How can a nanobody grip a surface built largely of loops and strands, where oily side chains sit among charges and polar backbone groups? Covering the oily parts is favorable, but every polar group that loses its water needs a new partner. That is the problem posed by this target, a lipoprotein, or possibly one domain of it.

Target sequence: MGKSNHYIYSIIFLILLVLTGCGKKYTITPDLLPTAHVNQEYRQLIQISGGQVVDKNAELTTDIPEDLGITVKPENDLSRYNIIEIKGKPKYEGTYSISIYADFFGGGNNEIKKTYTLKVEK

Starting nanobody: QLQLVESGGGLVQAGGSMRLSCAASGFIGDSIMGWHRQAPGKQRELVAKINGDDTYYDDSVKGRFTISRDNTKNTVYLQMNSLKVEDTAVYYCAALQVYLNEVSDYWGQGTQVTVSS

In silico complex, binder last:
């Protein structure tokens, strides 16, 4: 009895997920940054999808030291803050934060606030 | 892979209007599309861009230029009104696409716009 009810609830949950995907929505990926490794080349894109970021309001901050060898900046002049690149070859271990704030044209109170952890291991 | 071809440029009197077209060889509905321009001896500058339904304009063209996209025709347009001599430049269409953690830029060959006084 409970197993067949669980299956029905799973189907209903999937239907609700599809319905909540209707209309305009803004997303940021990935959910988590892959771990970086000392002296190994690292490259990761952060993508904000669903609309155009208001670049003048965007905030990108990090506590990554200048001498670590990792940069965090917009990847392209056309995309600006819709695509952010984390790139380089880190020289030492550590755990760092990258924080992103973005709002969008088109009105409403849709905004993205995300703080990533970048872990660098041996 | 994605090819972009601009058309619609030419000579126009100051105060006139002109519409540029950018025909794409494939789907552009999920791309960031832009119009850039480059005057002789100047750096290329972004004039307008469209991302989804959202648009951006450089302050020098705001209120005079309109970017639009027709996804059924894979075409982006730049409507240019109240043209000024300083709008004289080669205009380039650009597209930016992301696939599998890769960013690809595509550029057209450009179309000359000359605004005479």
């Amino acid at each position: 009895m409970g197993k067949s009810n669980h299956y029905i609830y799973s189907i209903i949950f999937l239907i609700l997920l599809v319905l909540t995907g209707c209309g305009k929505k803004y997303t940021i990926t990935p959910d988590l940054l892959p771990t970086a490794h000392v002296n190994q080349e690292y490259r990761q894109l952060i993508q904000i999808s669903g609309g155009q970021v208001v670049d003048k309001n965007a905030e990108l901050t990090t506590d990554i030291p200048e001498d670590l060898g990792i940069t965090v900046k917009p990847e392209n002049d056309l995309s600006r803050y819709n695509i952010i690149e984390i790139k380089g070859k880190p020289k030492y271990e550590g755990t760092y934060s990258i924080s992103i704030y973005a709002d969008f044209f088109g009105g409403g109170n849709n905004e993205i606030k995300k703080t990533y952890t970048l872990k660098v291991e041996k | 892979q994605l090819q972009l071809v601009e058309s619609g440029g030419g000579l126009v009197q100051a105060g006139g209007s002109m519409r540029l077209s950018c025909a794409a060889s494939g789907f552009i509905g999920d791309s960031i599309m832009g119009w850039h321009r480059q005057a002789p001896g100047k750096q290329r500058e972004l004039v307008a861009k469209i991302n989804g339904d959202d648009t951006y304009y450089d302050d020098s063209v705001k209120g005079r230029f309109t970017i639009s996209r027709d996804n059924t025709k894979n075409t982006v347009y730049l409507q240019m009104n109240s043209l000024k001599v300083e709008d004289t430049a080669v205009y380039y269409c650009a597209a930016l696409q992301v696939y599998l953690n890769e960013v690809s830029d595509y550029w057209g060959q450009g179309t000359q716009v000359t605004v005479s006084s």

All structures and binding outcomes here are predicted, and none is measured. Each variant is made from and compared with the baseline, the best design so far, which stays in place unless a variant beats it. Residues are numbered sequentially along each chain, without an antibody numbering scheme, and CDR1 to CDR3 are the binder's recognition loops.

## Variant 1: Asn51Phe

In CDR2, the binder's Asn51 carries a small amide. What happens with an aromatic ring in its place?

Result: Computed binding goes down. Asn51 hydrogen-bonds to the target's Gln52 and the backbone of its Gly51, which a phenyl ring cannot do. The variant has no reliably modelled complex, so the cause is uncertain.

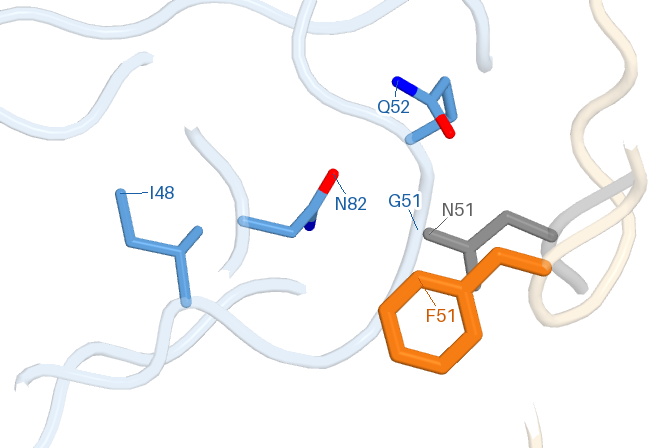
Asn51Phe, with the old side chain gray, the new one orange, and target residues Ile48, Gly51, Gln52 and Asn82 blue. Here and below, any dashes link polar atoms that lie close in one sampled model; the discussion ignores those that don't recur across predictions.

## Variant 2: Asp105Glu

Does it matter if this CDR3 acid grows by one carbon?

Result: Predicted binding is improved, and Glu105 joins the baseline. Aspartate only grazes the target's Asn76, whereas glutamate hydrogen-bonds to it, probably thanks to its longer reach. Elsewhere, the binder's Asn51 trades a hydrogen bond to target Gln52 for packing against target Gly51.

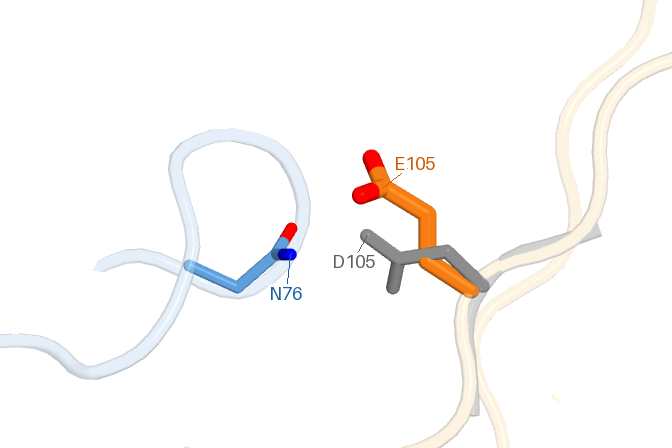
Asp105Glu beside the target's Asn76.

## Variant 3: Asn51Gln and Asp54His

What if CDR2 receives a longer amide at position 51 and an imidazole ring at 54?

Result: The pair comes out far behind in the prediction. Both original residues lie against the target's Gly51 and Gln52 and hydrogen-bond to the backbone there. Larger side chains may spoil that close fit, but no dependable binding geometry emerges, and neither change can be blamed separately.

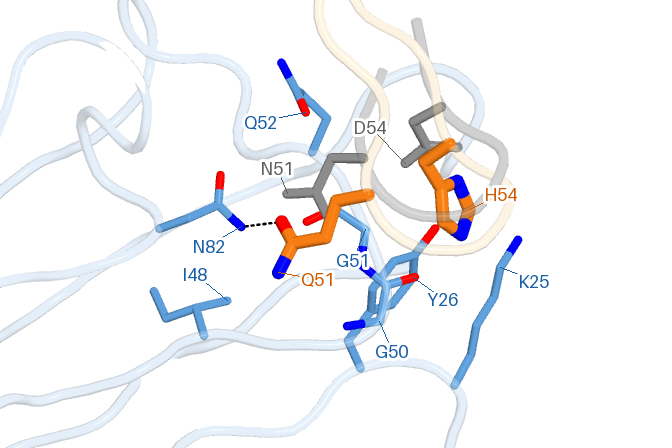
Asn51Gln and Asp54His near target residues Lys25, Tyr26, Gly51 and Gln52.

## Variant 4: Asp54Pro

How does CDR2 respond to proline at position 54?

Result: Predicted binding is much weaker, and the binder cannot be placed with confidence. Proline cannot reproduce the aspartate's hydrogen bond to the backbone of target Gln52, and its rigid ring may also distort the loop.

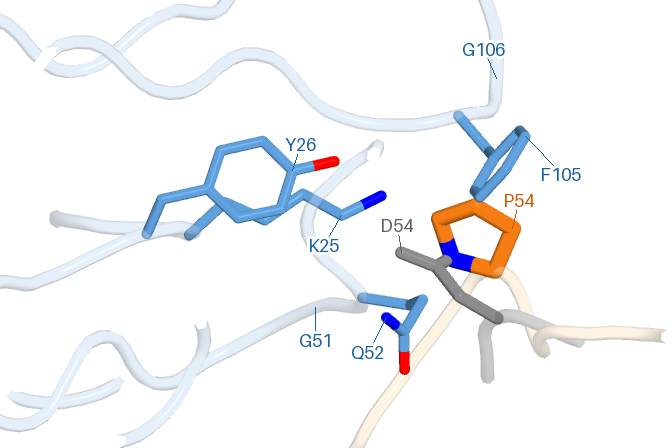
Asp54Pro with the target's Lys25, Tyr26, Gln52 and Phe105.

## Variant 5: Leu96Val

What follows when this CDR3 side chain stays hydrophobic but becomes shorter?

Result: Computed binding goes up sharply, and Val96 is carried forward. Leucine touches the target's Asn76, Leu78 and Ser79, while valine keeps only Leu78. The binder's Asn101 also loses a hydrogen bond to the backbone of target Arg43. These losses do not explain the gain, though a compact side chain that branches near the backbone may fit with less strain.

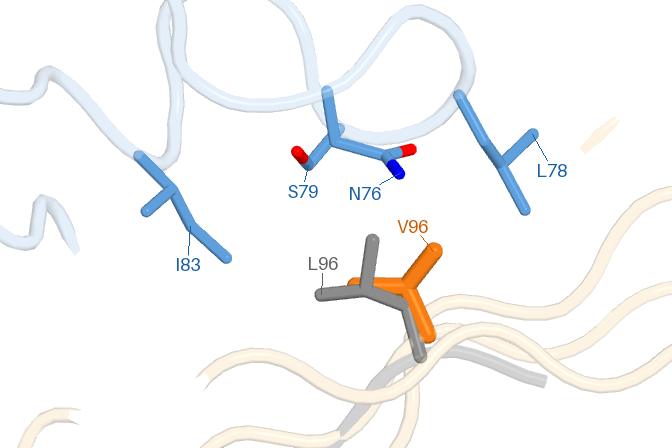
Leu96Val among target residues Asn76, Leu78, Ser79 and Ile83.

## Variant 6: Val96Ser

What about a still smaller, polar residue at the same position?

Result: Predicted binding is greatly reduced. Serine still meets the target's Leu78, but a hydroxyl is presumably a poorer partner for leucine than valine's methyl groups. Other contacts also disappear, including a salt bridge from binder Asp54 to target Lys25 and the hydrogen bond from binder Glu105 to target Asn76.

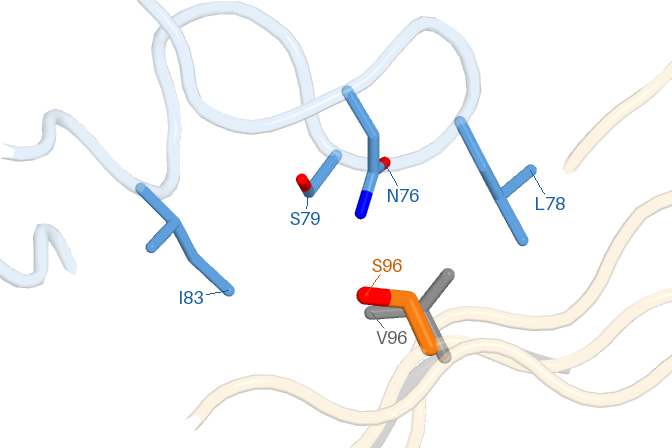
Val96Ser with the target's Asn76, Leu78, Ser79 and Ile83.

## Variant 7: Val96Phe and Val103Lys

How does the design fare when one CDR3 valine becomes aromatic and another positively charged?

Result: It falls far behind in the prediction, with no trustworthy arrangement of the two proteins. In the baseline, Val96 rests on target Leu78, and Val103 on target Leu45 and Glu75. The ring may crowd the first site, or the charge may suit the second poorly, but this variant cannot separate the two.

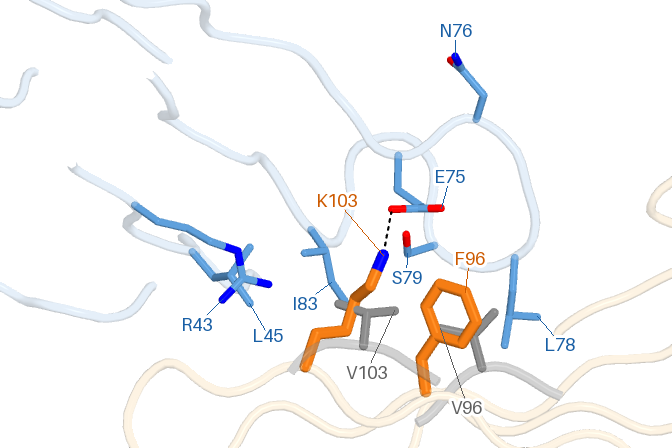
Val96Phe and Val103Lys near target residues Leu45, Glu75 and Leu78.

## Variant 8: Tyr56Phe

Does removing the hydroxyl from this CDR2 tyrosine make a difference?

Result: Predicted binding is essentially unchanged, so the baseline keeps Tyr56. Tyrosine lies against the target's Phe105, while phenylalanine only brushes it. Neither the hydroxyl nor the closer contact seems to contribute much.

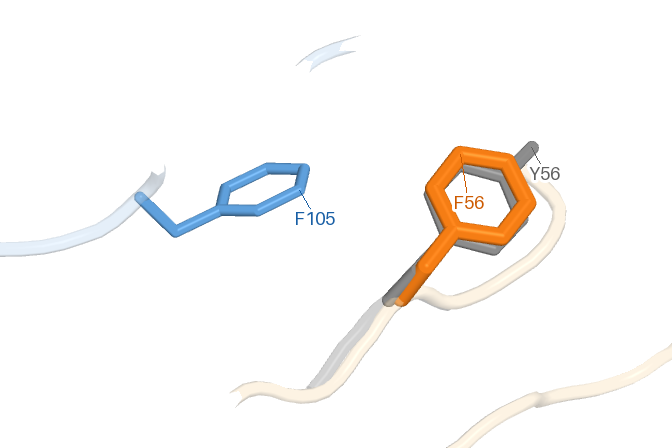
Tyr56Phe beside the target's Phe105.

## Variant 9: Lys49His

What happens when histidine replaces this CDR2 lysine?

Result: Computed binding goes down steeply. Lys49 forms a salt bridge with the target's Asp55, lies along its Gln52 and Leu78, and hydrogen-bonds to the Leu78 backbone. Histidine is shorter and mostly neutral, so it probably cannot do all of this, although its own placement is too uncertain to interpret.

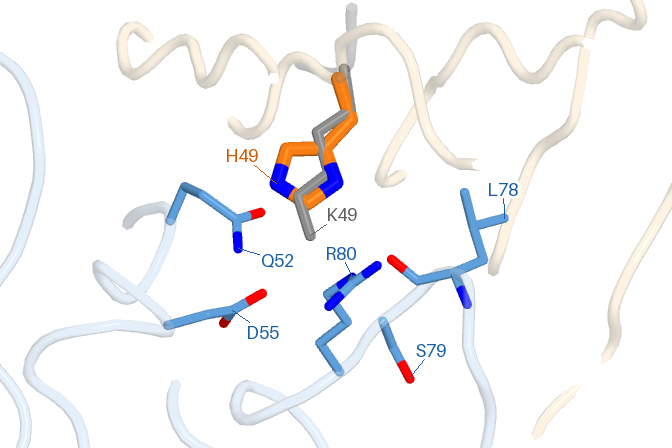
Lys49His with target residues Gln52, Asp55 and Leu78.

## Variant 10: Asn51Phe and Thr55Ala

How does phenylalanine at 51 fare on the present baseline, paired with alanine at nearby position 55?

Result: The pair comes out ahead in the prediction, and both changes enter the baseline. Phe51 gives up the hydrogen bond to the target backbone but spreads across the target's Ser49, Gly51, Gln52 and Asn82. Ala55, like threonine, hardly reaches target Phe105. The binder's Ile32 gains contact with target Asn82, and its Asp54 gains packing on target Phe105 and a hydrogen bond to the backbone of target Gly106.

Asn51Phe alone loses ground in variant 1, so its effect appears to depend on context. Ala55, the CDR3 changes made since, or both could account for the difference.

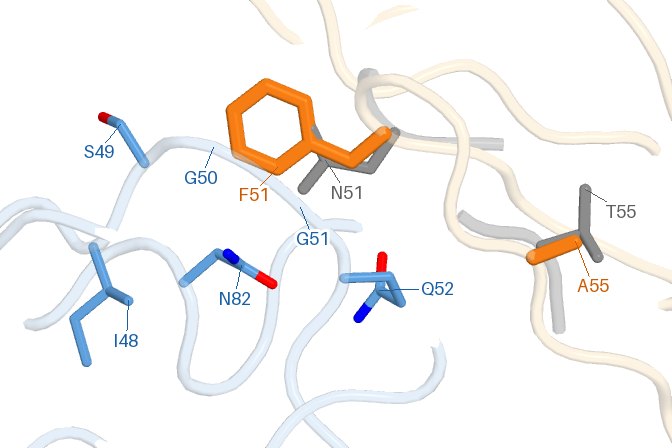
Asn51Phe and Thr55Ala, with target residues Ser49, Gly51, Gln52 and Asn82.

## Variant 11: Ile32Gln

What does an amide do in place of this hydrophobic CDR1 side chain?

Result: Predicted binding is weaker. Isoleucine covers the target's Leu78, Ser79 and Asn82, while glutamine engages only Ser79, adding a hydrogen bond. Binder Lys49 also stops packing on target Leu78, and binder Glu105 loses its hydrogen bond to target Asn76. The new bond apparently does not repay these losses.

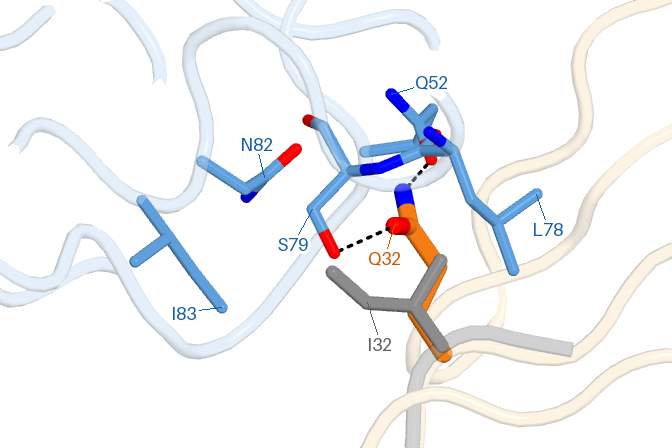
Ile32Gln near the target's Leu78, Ser79 and Asn82.

## Variant 12: Lys49His and Ala55Met

What if histidine at 49 comes together with methionine at 55 in CDR2?

Result: Predicted binding is much reduced. His49 keeps both the packing and the backbone hydrogen bond with target Leu78, but loses touch with target Gln52 and the salt bridge to target Asp55. Met55 only skims target Phe105. Given variant 9, losing lysine is the likelier cause.

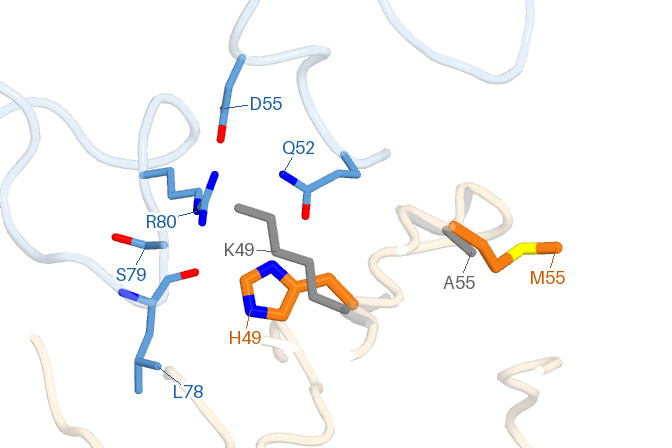
Lys49His and Ala55Met, with target residues Gln52, Asp55 and Leu78.

## Variant 13: Ala95Trp and Glu105Tyr

How does CDR3 respond to two large aromatic side chains?

Result: Computed binding drops a long way. Tyr105 exchanges glutamate's hydrogen bond to target Asn76 for one to target Asp77, and leans on the target's Asn76 and Leu78. Trp95, like alanine, scarcely contacts Leu78. The contacts offer no clear explanation, though the added bulk may be hard to accommodate.

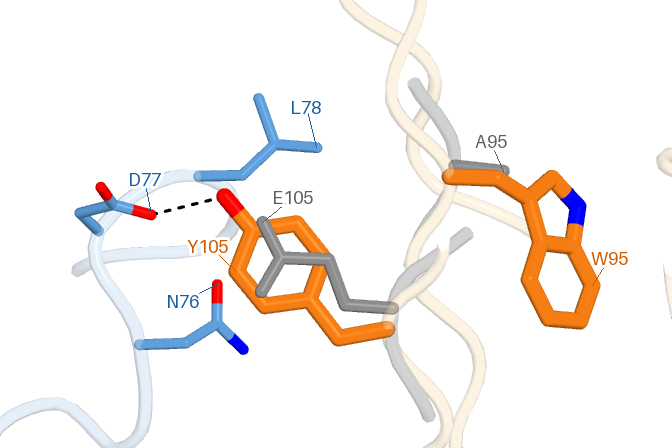
Ala95Trp and Glu105Tyr near the target's Asn76, Asp77 and Leu78.

## Variant 14: Phe51His

What happens when the CDR2 ring at 51 becomes smaller and able to hydrogen-bond?

Result: The variant comes out behind in the prediction. Histidine hydrogen-bonds to the target's Asn82 and Gly51 backbone, but loses phenylalanine's contact with target Ser49. On this baseline, broad coverage may be worth more than polar bonds, which must first repay the cost of shedding water.

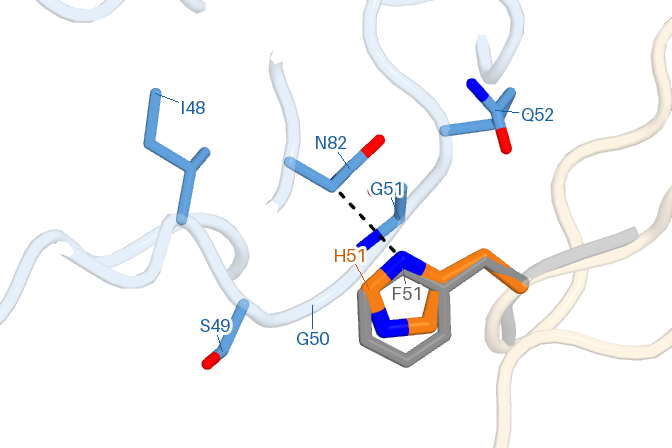
Phe51His among target residues Ser49, Gly51, Gln52 and Asn82.

## Variant 15: Phe51Tyr

And if the phenyl ring gains a hydroxyl instead?

Result: Computed binding holds about level, and Phe51 stays. Tyrosine covers the same target residues, Ser49, Gly51, Gln52 and Asn82, which suggests that the ring does the work and the hydroxyl is simply tolerated.

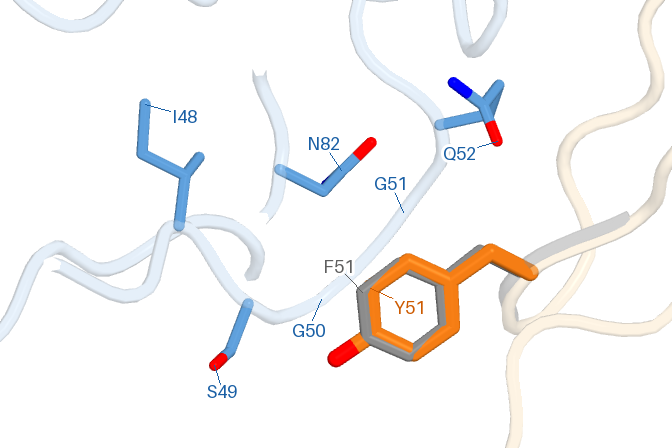
Phe51Tyr with the target's Ser49, Gly51, Gln52 and Asn82.

## Variant 16: Lys49Asn

How does a short, neutral amide compare with the CDR2 lysine?

Result: Predicted binding is far weaker. Asparagine hydrogen-bonds to the target's Gln52 and Leu78 backbone but cannot form the salt bridge to target Asp55. Contacts shift elsewhere too: binder Leu46 and Tyr56 meet target Arg80, while binder Asp54 loses its links to target Lys25 and Gly106. Lysine's charge and reach may help hold the whole interface in position.

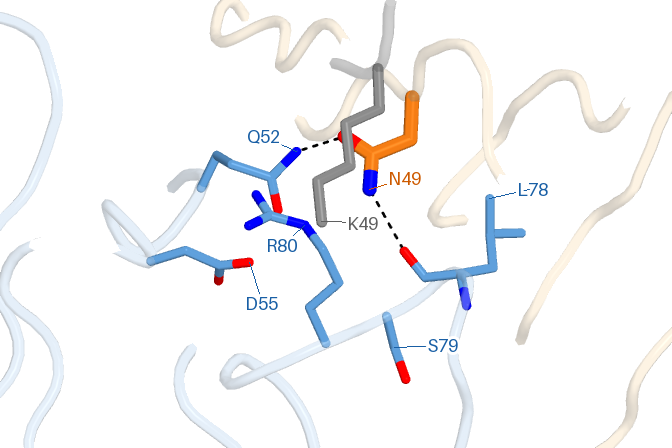
Lys49Asn near target residues Gln52, Asp55, Leu78 and Arg80.

## Variant 17: Gly29Ser

Does giving this CDR1 glycine a small side chain have an effect?

Result: Predicted binding is about the same, and the baseline retains Gly29. Neither residue makes lasting contact with the target, which probably explains the indifference.

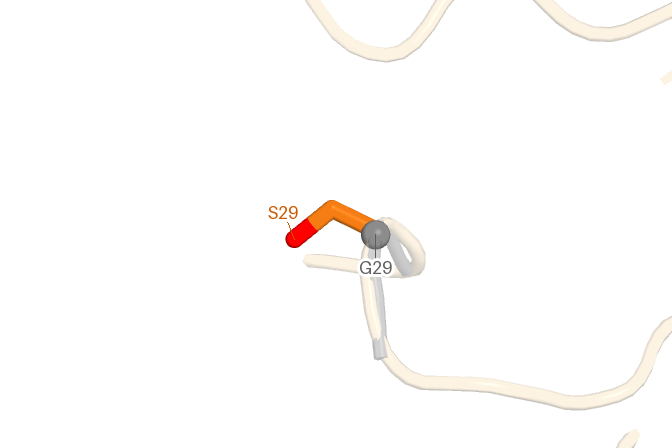
Gly29Ser, with no target residue close enough to be drawn.

## Variant 18: Asn101Tyr and Val103Glu

What comes of placing a ring at 101 and an acid at 103 in CDR3?

Result: Computed binding goes down. Position 101 bonds to target Arg43 through its own backbone, and tyrosine preserves that link. Glu103 leaves valine's target partners, Leu45 and Glu75, to touch the target's Asn76 and Ile83 and hydrogen-bond to its Ser79. Repulsion from Glu75 is plausible, but neither change is tested alone.

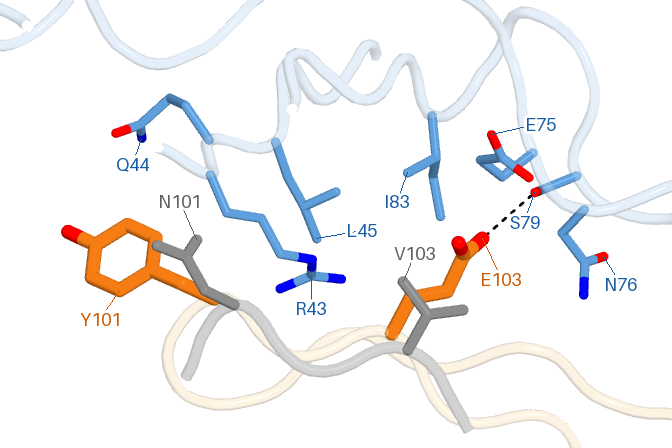
Asn101Tyr and Val103Glu with the target's Arg43, Leu45, Glu75 and Ser79.

## Variant 19: Asp54Tyr

What if the short CDR2 acid at 54 becomes a tyrosine?

Result: The variant lands far behind in the prediction. In this baseline, Asp54 forms a salt bridge with target Lys25 and hydrogen-bonds to the target's Tyr26 and the backbones of its Gln52 and Gly106. Tyrosine replaces that polar network with a hydrogen bond to Lys25, while resting on the target's Lys25, Phe105 and Gly106. Binder Phe51 also loses target Ser49 and Gly51, suggesting that the bulky ring displaces the loop.

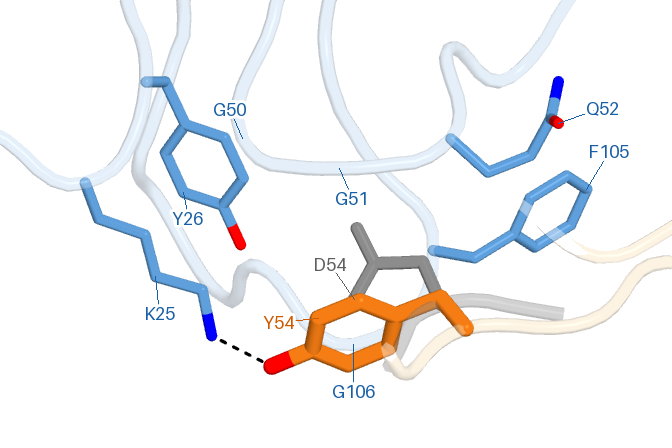
Asp54Tyr among target residues Lys25, Tyr26, Gln52, Phe105 and Gly106.

## What this target wants from a binder

The best design is variant 10, which carries Asn51Phe, Thr55Ala, Leu96Val and Asp105Glu. Its predicted binding is much stronger than that of the start, and its interface is modelled with confidence.

Final sequence: QLQLVESGGGLVQAGGSMRLSCAASGFIGDSIMGWHRQAPGKQRELVAKIFGDDAYYDDSVKGRFTISRDNTKNTVYLQMNSLKVEDTAVYYCAAVQVYLNEVSEYWGQGTQVTVSS

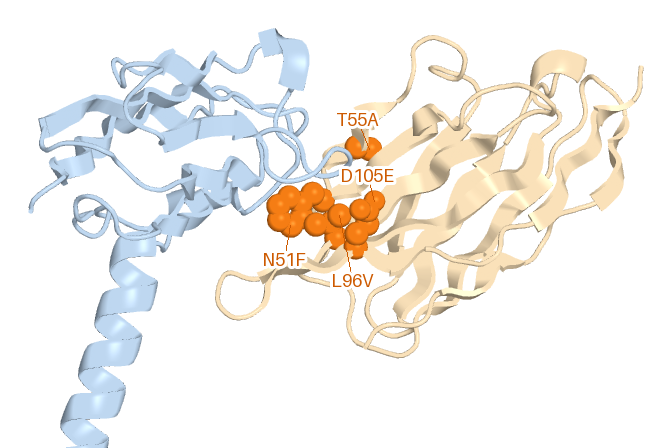
The final complex, with the target pale blue, the binder pale orange, and side chains that differ from the start as orange spheres.

The predictions favor two charged anchors in the binder's CDR2: a long, positive Lys49 facing target Asp55, and a compact, negative Asp54 facing target Lys25 and nearby backbone groups. In the final setting, which includes Ala55, they favor phenylalanine or tyrosine at binder position 51.

Around the target's Leu78, they favor modest hydrophobic side chains, the binder's Ile32 and Val96, with Glu105 reaching to target Asn76. The rest of the modelled CDR3 contact comes from Val98 on target Gln47 and Ile83, Val103 on target Leu45 and Glu75, and the backbone of Asn101 at target Arg43. Binder positions 29 and 56 tolerate the small changes tried.

The predictions argue against replacing either anchor, making binder position 32 or 96 polar, or assuming that extra contacts mean a better fit. Bulky rings in CDR3 and a charge at 103 also look unfavorable, although that evidence comes only from paired changes.